Mutating a nanobody against the alkene monooxygenase effector subunit

The target was the effector subunit of the alkene monooxygenase system from Xanthobacter autotrophicus.

Target sequence: MSNATVDDMDENLVGPVIRAGDLADAVIDAVIADNPGKEVHVIERGDYVRIHTDRDCRLTRASIEQALGRSFVLAAIEAEMSSFKGRMSSSDSEMRWYYKS

Starting nanobody, numbered sequentially rather than by an antibody scheme: QVQLVESGGGLVQPGGSLRLSCAASGFTFSDNDMNWVRQPPGKGLEWVSGIDKNGTNPTYADSVEGRFTIIRDNDKKMVYLQMTSLKTEDTAVYYCAREEPDDDDPSSYEIIVEGQGTQVTVSS

In silico complex, binder last:
Amino acid sequence: MSNATVDDMDENLVGPVIRAGDLADAVIDAVIADNPGKEVHVIERGDYVRIHTDRDCRLTRASIEQALGRSFVLAAIEAEMSSFKGRMSSSDSEMRWYYKS
Amino acid sequence: QVQLVESGGGLVQPGGSLRLSCAASGFTFSDNDMNWVRQPPGKGLEWVSGIDKNGTNPTYADSVEGRFTIIRDNDKKMVYLQMTSLKTEDTAVYYCAREEPDDDDPSSYEIIVEGQGTQVTVSS
């Protein structure tokens, strides 16, 4: 029996909701790389993918550029991000979603 | 249809003050926690402030705490952000955002940015 159900984990999960496609696939890979030791929850709903981790979800420019195989401006993710869970901060090198208390 | 209309932005000098307004329609405003989120020029979104549906638990990002005040008026379906001691770093487009329950988990909420925003420019 899993200790993790959708209802039990979602109050602590944070991260983006991104339009399905090549960018979302790259964000999944980057989030896996940037959140070592954490389970990355990927939930597809219609045209969007929820990409969440427990309490703190980091996404670095270095990791997404590696996943895409090209240079990338992190702010461009927002054109494809319809919403997010938690609170959010950003810099040129990192986007971070974090749990609100 | 949901609408959030931000206004009150403008050009202001450092140390100045502005009051942003957000007019809400198309949803049950008093059931939703509300937030302000901003996007500095050429940068990503950052959360600024939030307030629960009852107006009793305002929260702030560290960078604005003590300078900004979030206020809601459920009768008028309005959210405000009173900004004081403005800095050049506060230059951004400011968006009002509601929290909406996740369709698959009603105990989990997502912040949704839907409006056009209002520009705040802090410059000498």

All structures and binding effects described here were computed, not measured.

The first mutant, Thr59Asp, just past the nanobody's CDR2 loop, was predicted to bind better than the starting design. Threonine had made a hydrogen bond to the target's Arg87, and aspartate turned this into a salt bridge. Pairing opposite charges probably explained the gain. This mutant became the baseline, the design on which further mutations were made.

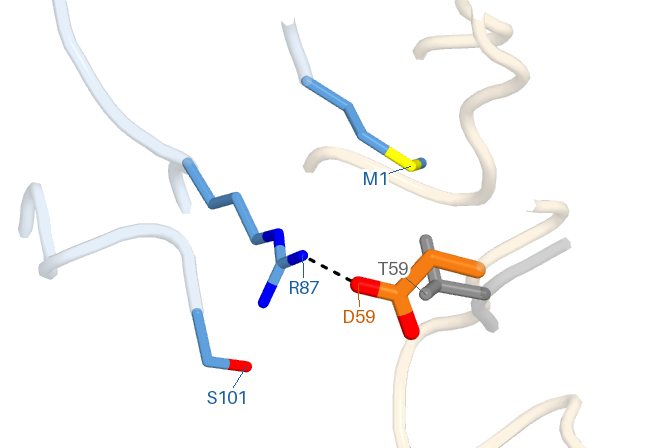
Thr59Asp near target Arg87 and Ser101, with the old side chain gray, the new one orange and target residues blue. These views use one predicted model apiece and draw its polar contacts as dashes; the text goes by what most predictions agree on, which may be fewer bonds.

Asp59Gln, at the same site, was probably a poorer predicted binder. The neutral amide made only a hydrogen bond to target Arg87, which suggested that the charge had been useful in this setting. Aspartate stayed.

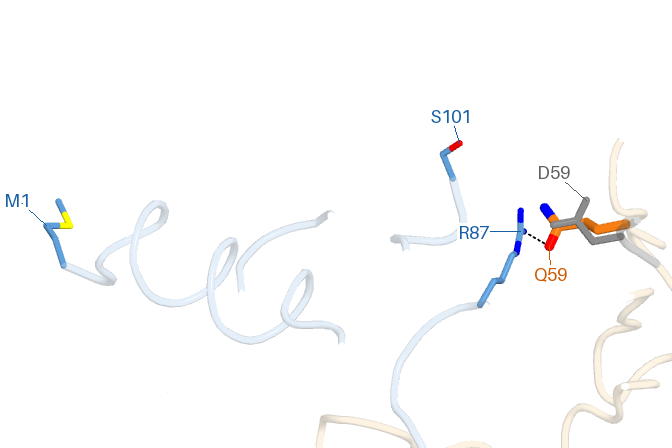
Asp59Gln with target Met1, Arg87 and Ser101.

Ser108Asn, in the long CDR3 loop, left predicted affinity about the same. Serine had only grazed target Lys85, whereas asparagine lay against the target's Glu11 and Lys85 and hydrogen-bonded to its Asp10 backbone. Losses elsewhere, including a hydrogen bond from binder Gln39 to target Glu78, may have offset these additions. The mutation was not kept.

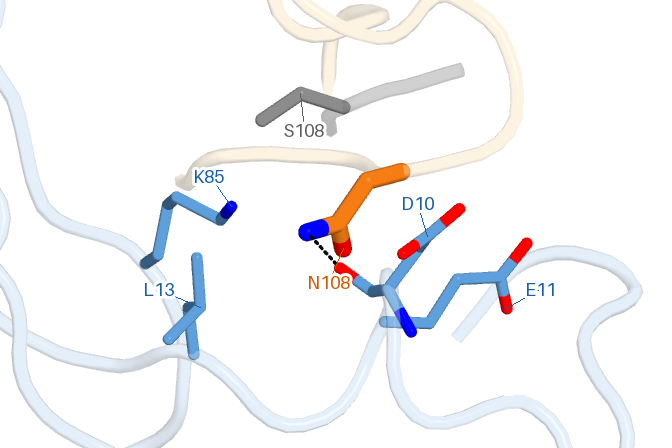
Ser108Asn with target Asp10, Glu11 and Lys85.

With Gly50Phe, at the edge of CDR2, predicted affinity fell sharply. Glycine had made no lasting contact with the target, and the mutant could not be placed reliably. A bulky ring may not have fitted where there had been no side chain, but no contacts were available to confirm this.

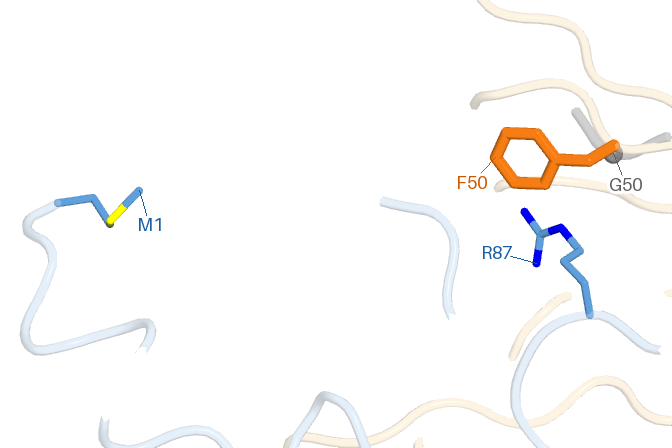
Gly50Phe with target Met1 and Arg87.

Asn54Ser, within CDR2, was expected to be a stronger binder and became the baseline. Neither side chain held a steady contact with the target. Two acidic binder residues swapped partners, Asp59 moving from target Arg87 to Lys100 and Glu99 doing the reverse, but this did not clearly explain the gain.

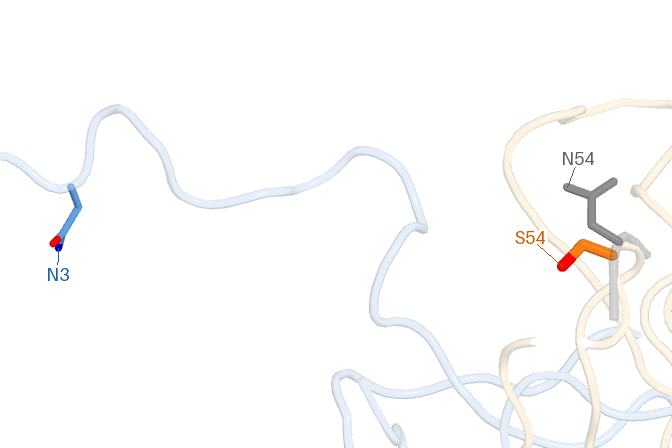
Asn54Ser with target Asn3.

The next mutant combined Asp59Thr with Ser107Tyr, Ser108Thr and Glu110Leu in CDR3, and was predicted to bind far worse. It removed two acids that had formed salt bridges, binder Asp59 with target Lys100 and binder Glu110 with target Arg50. No dependable model of the complex emerged, and the loss could not be assigned to one mutation.

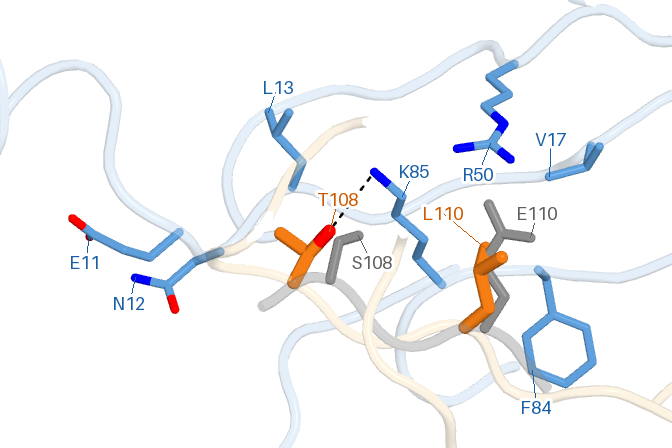
Glu110Leu and Ser108Thr with target Val17, Arg50, Phe84 and Lys85.

Asp59Thr with Glu110Met gave a poorer predicted binder. Methionine rested against the target's Val17, Ser83, Phe84 and Lys85, but gave up glutamate's salt bridge to Arg50 and hydrogen bond to Ser83. Threonine traded the salt bridge with target Lys100 for a hydrogen bond with Arg87. Since threonine had already proved less favorable at binder position 59, methionine was not necessarily the cause.

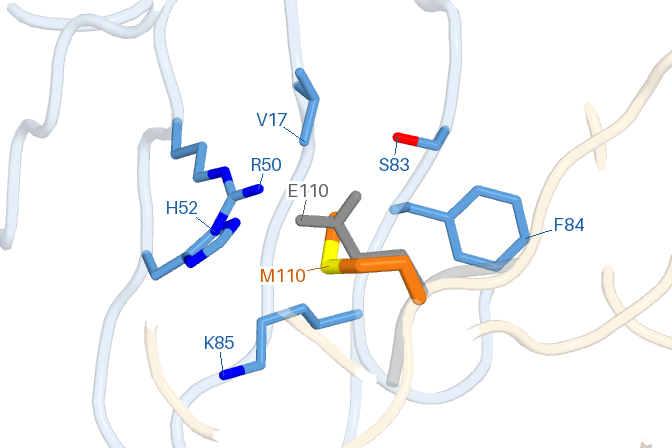
Glu110Met with target Val17, Arg50, Ser83, Phe84 and Lys85.

Asn32Thr in CDR1, together with Ser54Asn, Asp59Thr and Glu110Gly, was expected to make a much weaker binder. Binder positions 32 and 54 had no stable target contacts, but the set undid both earlier gains and removed the side chain that reached target Arg50. Glycine may also have loosened CDR3, though the modelled complex was too uncertain to tell.

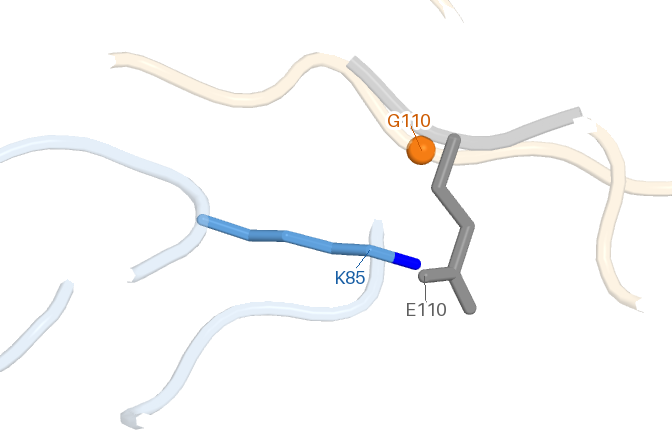
Glu110Gly near target Lys85, with the old binder superimposed on the new pose.

With Pro106Phe and Glu110Ile, both in CDR3, predicted affinity rose sharply. Binder residue 106 had no steady contact before or after. Ile110 gave up the polar links to target Arg50 and Ser83, still lay against Phe84, and took over the backbone-to-backbone hydrogen bond with Phe84 from the binder's Ile111. Nearby, binder Asp105 and Ser107 engaged target Lys85.

Target Phe84 lay in a strand, and isoleucine, being hydrophobic and branched at its beta carbon, suits both an extended backbone and an aromatic neighbor. The loop may therefore have paired with that strand in a better register, although this mutant alone could not separate the two mutations. Both entered the baseline.

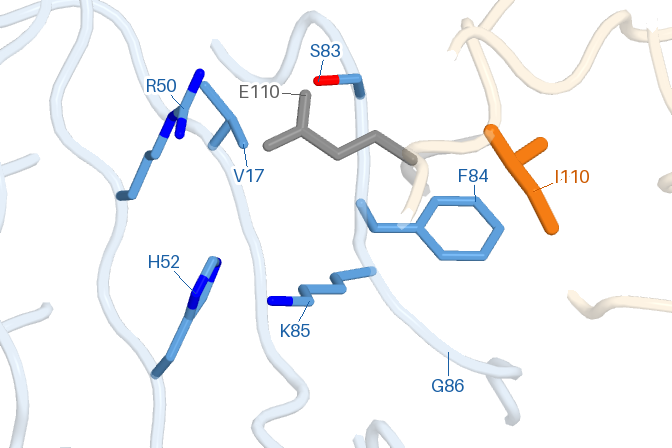
Glu110Ile with target Arg50, Ser83, Phe84 and Lys85.

Ser107Tyr made little difference to predicted affinity and was not retained. Serine's hydrogen bond to target Lys85 disappeared, while the ring settled against target Asp10 and Lys85. Binder Asp105 exchanged its salt bridge to Lys85 for bridges to the target's Arg45 and Arg50, but also approached its like-charged Asp10. The gains and losses apparently balanced.

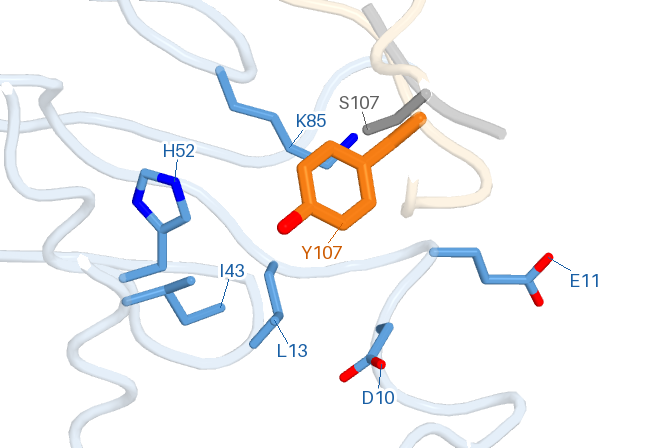
Ser107Tyr with target Asp10, Glu11 and Lys85.

The CDR3 pair Tyr109Met and Ile112Arg was predicted to bind far worse. Tyrosine had covered target Val17, Arg50, Phe84 and Lys85, whereas methionine only brushed Lys85. Isoleucine had nestled against target Met81, Ser82 and Phe84 and paired backbones with Ser82, and arginine kept almost none of this. Either the lost ring or a charge at a largely nonpolar patch could have been costly.

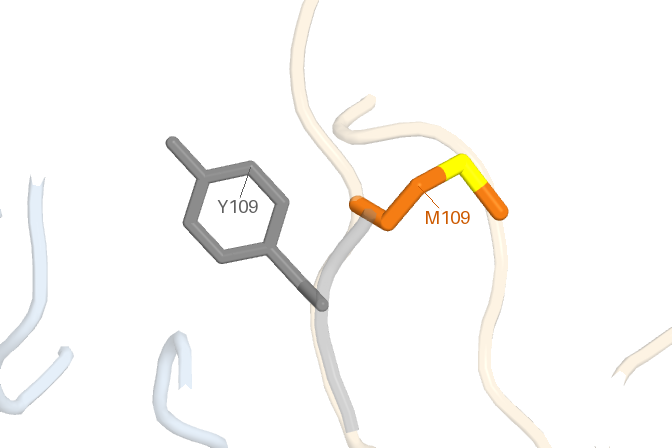
Tyr109Met, with the old binder superimposed on the new pose.

Asp59Tyr, Glu99Asp, Asp102Arg and Ile110Val together produced a much poorer predicted binder, with no trustworthy placement on the target. In the baseline, binder Asp59 and Asp102 had formed salt bridges with target Arg87 and Arg50, respectively. Removing both acids and putting a positive charge near Arg50 was a plausible cause, but the four effects could not be untangled.

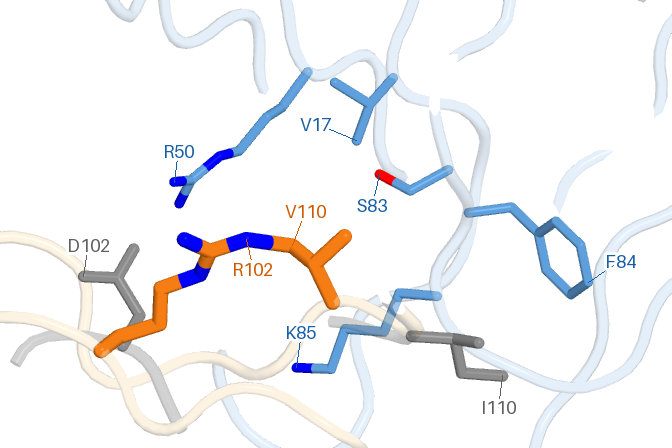
Ile110Val and Asp102Arg near target Arg50 and Phe84, with the old binder overlaid on the new pose.

When Ile110Glu was made alone, predicted affinity fell steeply. Glutamate recovered its salt bridge to target Arg50 and hydrogen bond to Ser83, but lost the backbone bond to Phe84, and the nanobody shifted on the target. Because binder Phe106 remained, this mutant isolated the value of Ile110 in that background. Strand pairing seemed to be worth more here than a salt bridge.

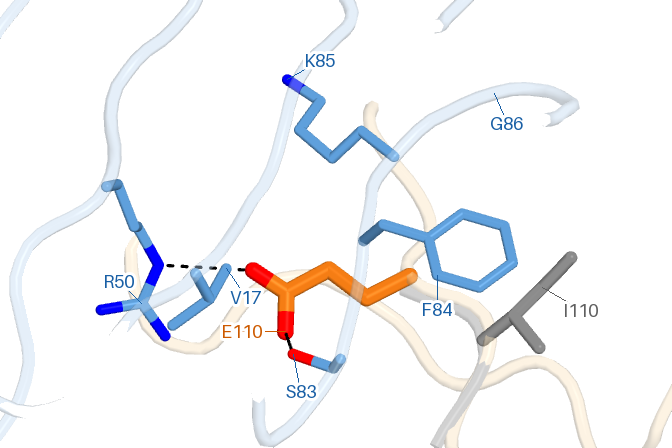
Ile110Glu with target Arg50, Ser83, Phe84 and Lys85.

The mutant carrying Ser54Asn, Asp59Gln, Asp105Gly and Ile112Leu was predicted to bind better. Leucine preserved isoleucine's contacts and added target Ser83. Glutamine replaced the salt bridge to target Arg87 with a hydrogen bond, leaned on Lys100 and bonded to the Ser101 backbone. Glycine gave up the salt bridge to target Lys85, and binder residue 54 still had no steady partner. Elsewhere, binder Glu99 gained a salt bridge to target Arg87, and binder Phe106 reached target Glu11.

All four mutations passed into the baseline, with no single one earning the credit. In the binder's earlier settings, Asn54 and probably Gln59 had been the less favorable choices, so either their effects depended on context or the other mutations outweighed them.

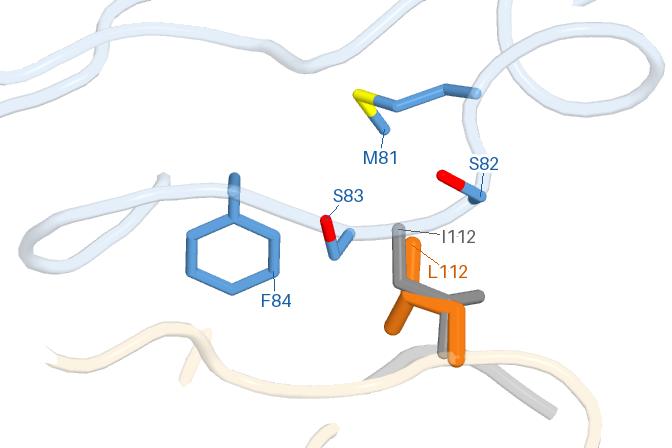
Ile112Leu with target Met81, Ser82, Ser83 and Phe84.

Tyr109Val was expected to be a far weaker binder. Valine touched the target strand from Ser83 to Lys85, but lacked tyrosine's packing against Val17 and Arg50 and its hydrogen bonds to Arg50 and His52. This site appeared to need the reach of the ring, and perhaps its hydroxyl as well.

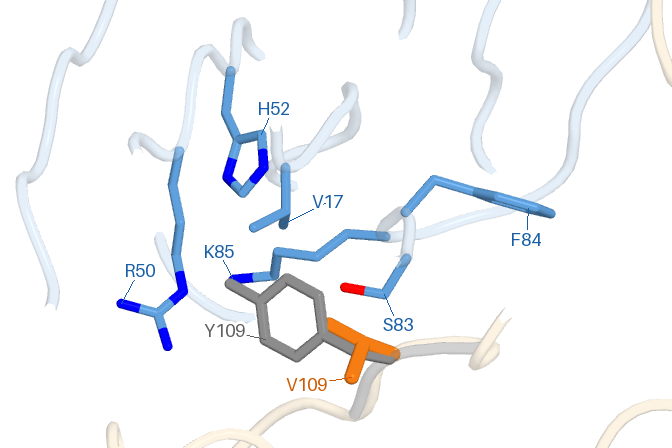
Tyr109Val with target Val17, Arg50, His52 and Phe84.

Ile110Val, which removed one carbon from the side chain, was predicted to bind worse. Valine kept both the backbone bond and the packing with target Phe84, so the local contacts did not explain the drop. A less snug fit was possible, and farther away binder Trp47 and Phe106 lost touch with target Lys100 and Glu11, respectively.

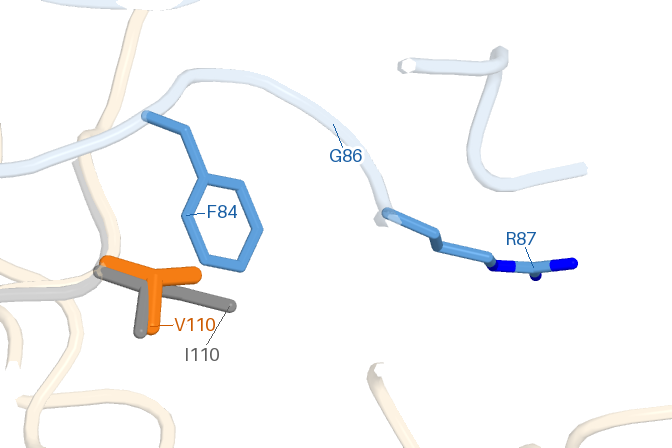
Ile110Val with target Phe84, Gly86 and Arg87.

Combining Gln59Thr, Phe106Asp, Ser108Thr and Ile110Leu gave a much poorer predicted binder. Binder Thr59 lost glutamine's hydrogen bonds and packing, and Asp106 put a negative charge in place of a ring that had rested on the target's acidic Glu11. Contacts at binder positions 108 and 110 looked unchanged, although the neighboring Tyr109 lost its hydrogen bond to target Arg50. Any of the mutations might have contributed.

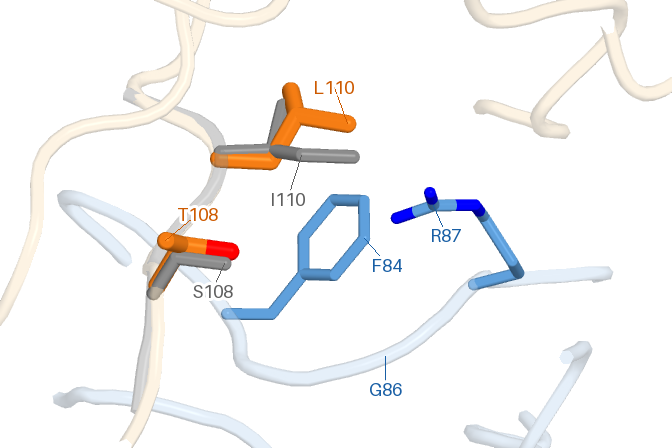
Ile110Leu and Ser108Thr with target Phe84, Gly86 and Arg87.

With Ser107Gly, Ile110Leu, Ile111Thr and Leu112Ala, all in CDR3, predicted affinity fell a long way. Alanine held the backbone bond to target Ser82 but lost all of leucine's packing from Met81 to Phe84, and glycine scarcely reached target Lys85. Binder positions 110 and 111 kept similar contacts, while Tyr109 again lost its bond to target Arg50. The result suggested that backbone pairing needed support from side chains, without singling out one mutation.

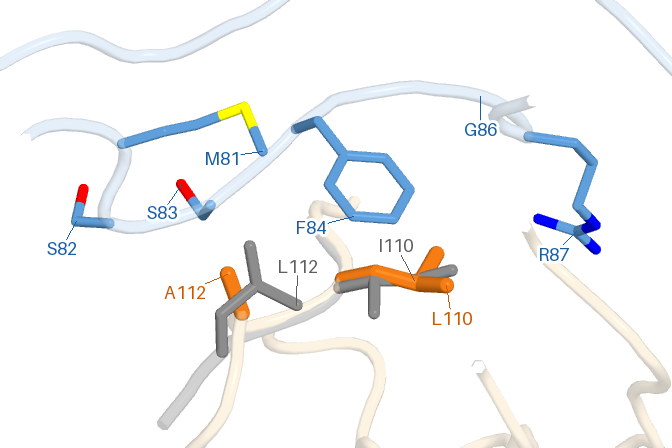
Ile110Leu and Leu112Ala with target Met81, Ser82, Ser83 and Phe84.

The best design overall was the baseline established by Ser54Asn, Asp59Gln, Asp105Gly and Ile112Leu. It differed from the starting nanobody by Thr59Gln, Asp105Gly, Pro106Phe, Glu110Ile and Ile112Leu, and was predicted to bind far better, with a confidently modelled interface.

Final sequence: QVQLVESGGGLVQPGGSLRLSCAASGFTFSDNDMNWVRQPPGKGLEWVSGIDKNGTNPQYADSVEGRFTIIRDNDKKMVYLQMTSLKTEDTAVYYCAREEPDDDGFSSYIILVEGQGTQVTVSS

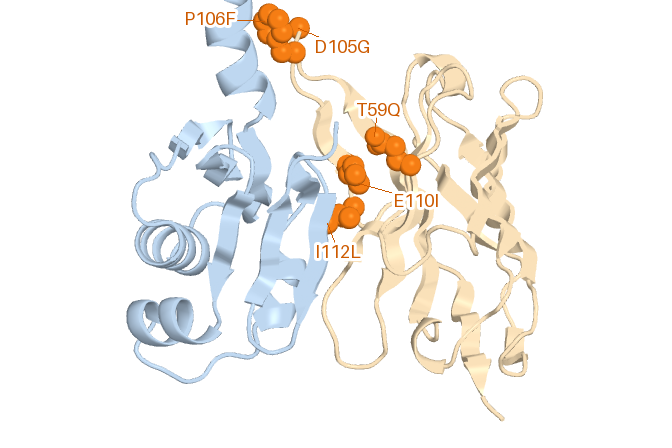
The whole final complex, with the target pale blue, the binder pale orange and side chains that differ from the start as orange spheres.

The predictions favored a binder whose CDR3 paired backbones with target Ser82 and Phe84 and covered that stretch with hydrophobic side chains. At binder position 110, isoleucine outperformed both valine and glutamate. Position 109 favored tyrosine, which combined broad packing with hydrogen bonds to target Arg50 and His52, and position 112 was well served by leucine or isoleucine. In the final model, the binder's framework residues Gln39, Leu45 and Trp47 held a second patch around target Glu78 and Met88, though they were never varied.

Around this core, the favored designs met the target's basic residues with acidic or polar partners: binder Asp102 and Asp103 near target Arg45 and Arg50, and binder Glu99 plus aspartate or, depending on context, glutamine at 59 near target Arg87 and Lys100. Enlarging binder residue 107 or 108 alone brought no predicted benefit. The predictions argued against a bulky ring at binder position 50, a small side chain at 109 and an acid at 110. Less certainly, since the evidence came from combined mutations, they also disfavored arginine at 102, aspartate at 106, and a tiny or charged side chain at 112.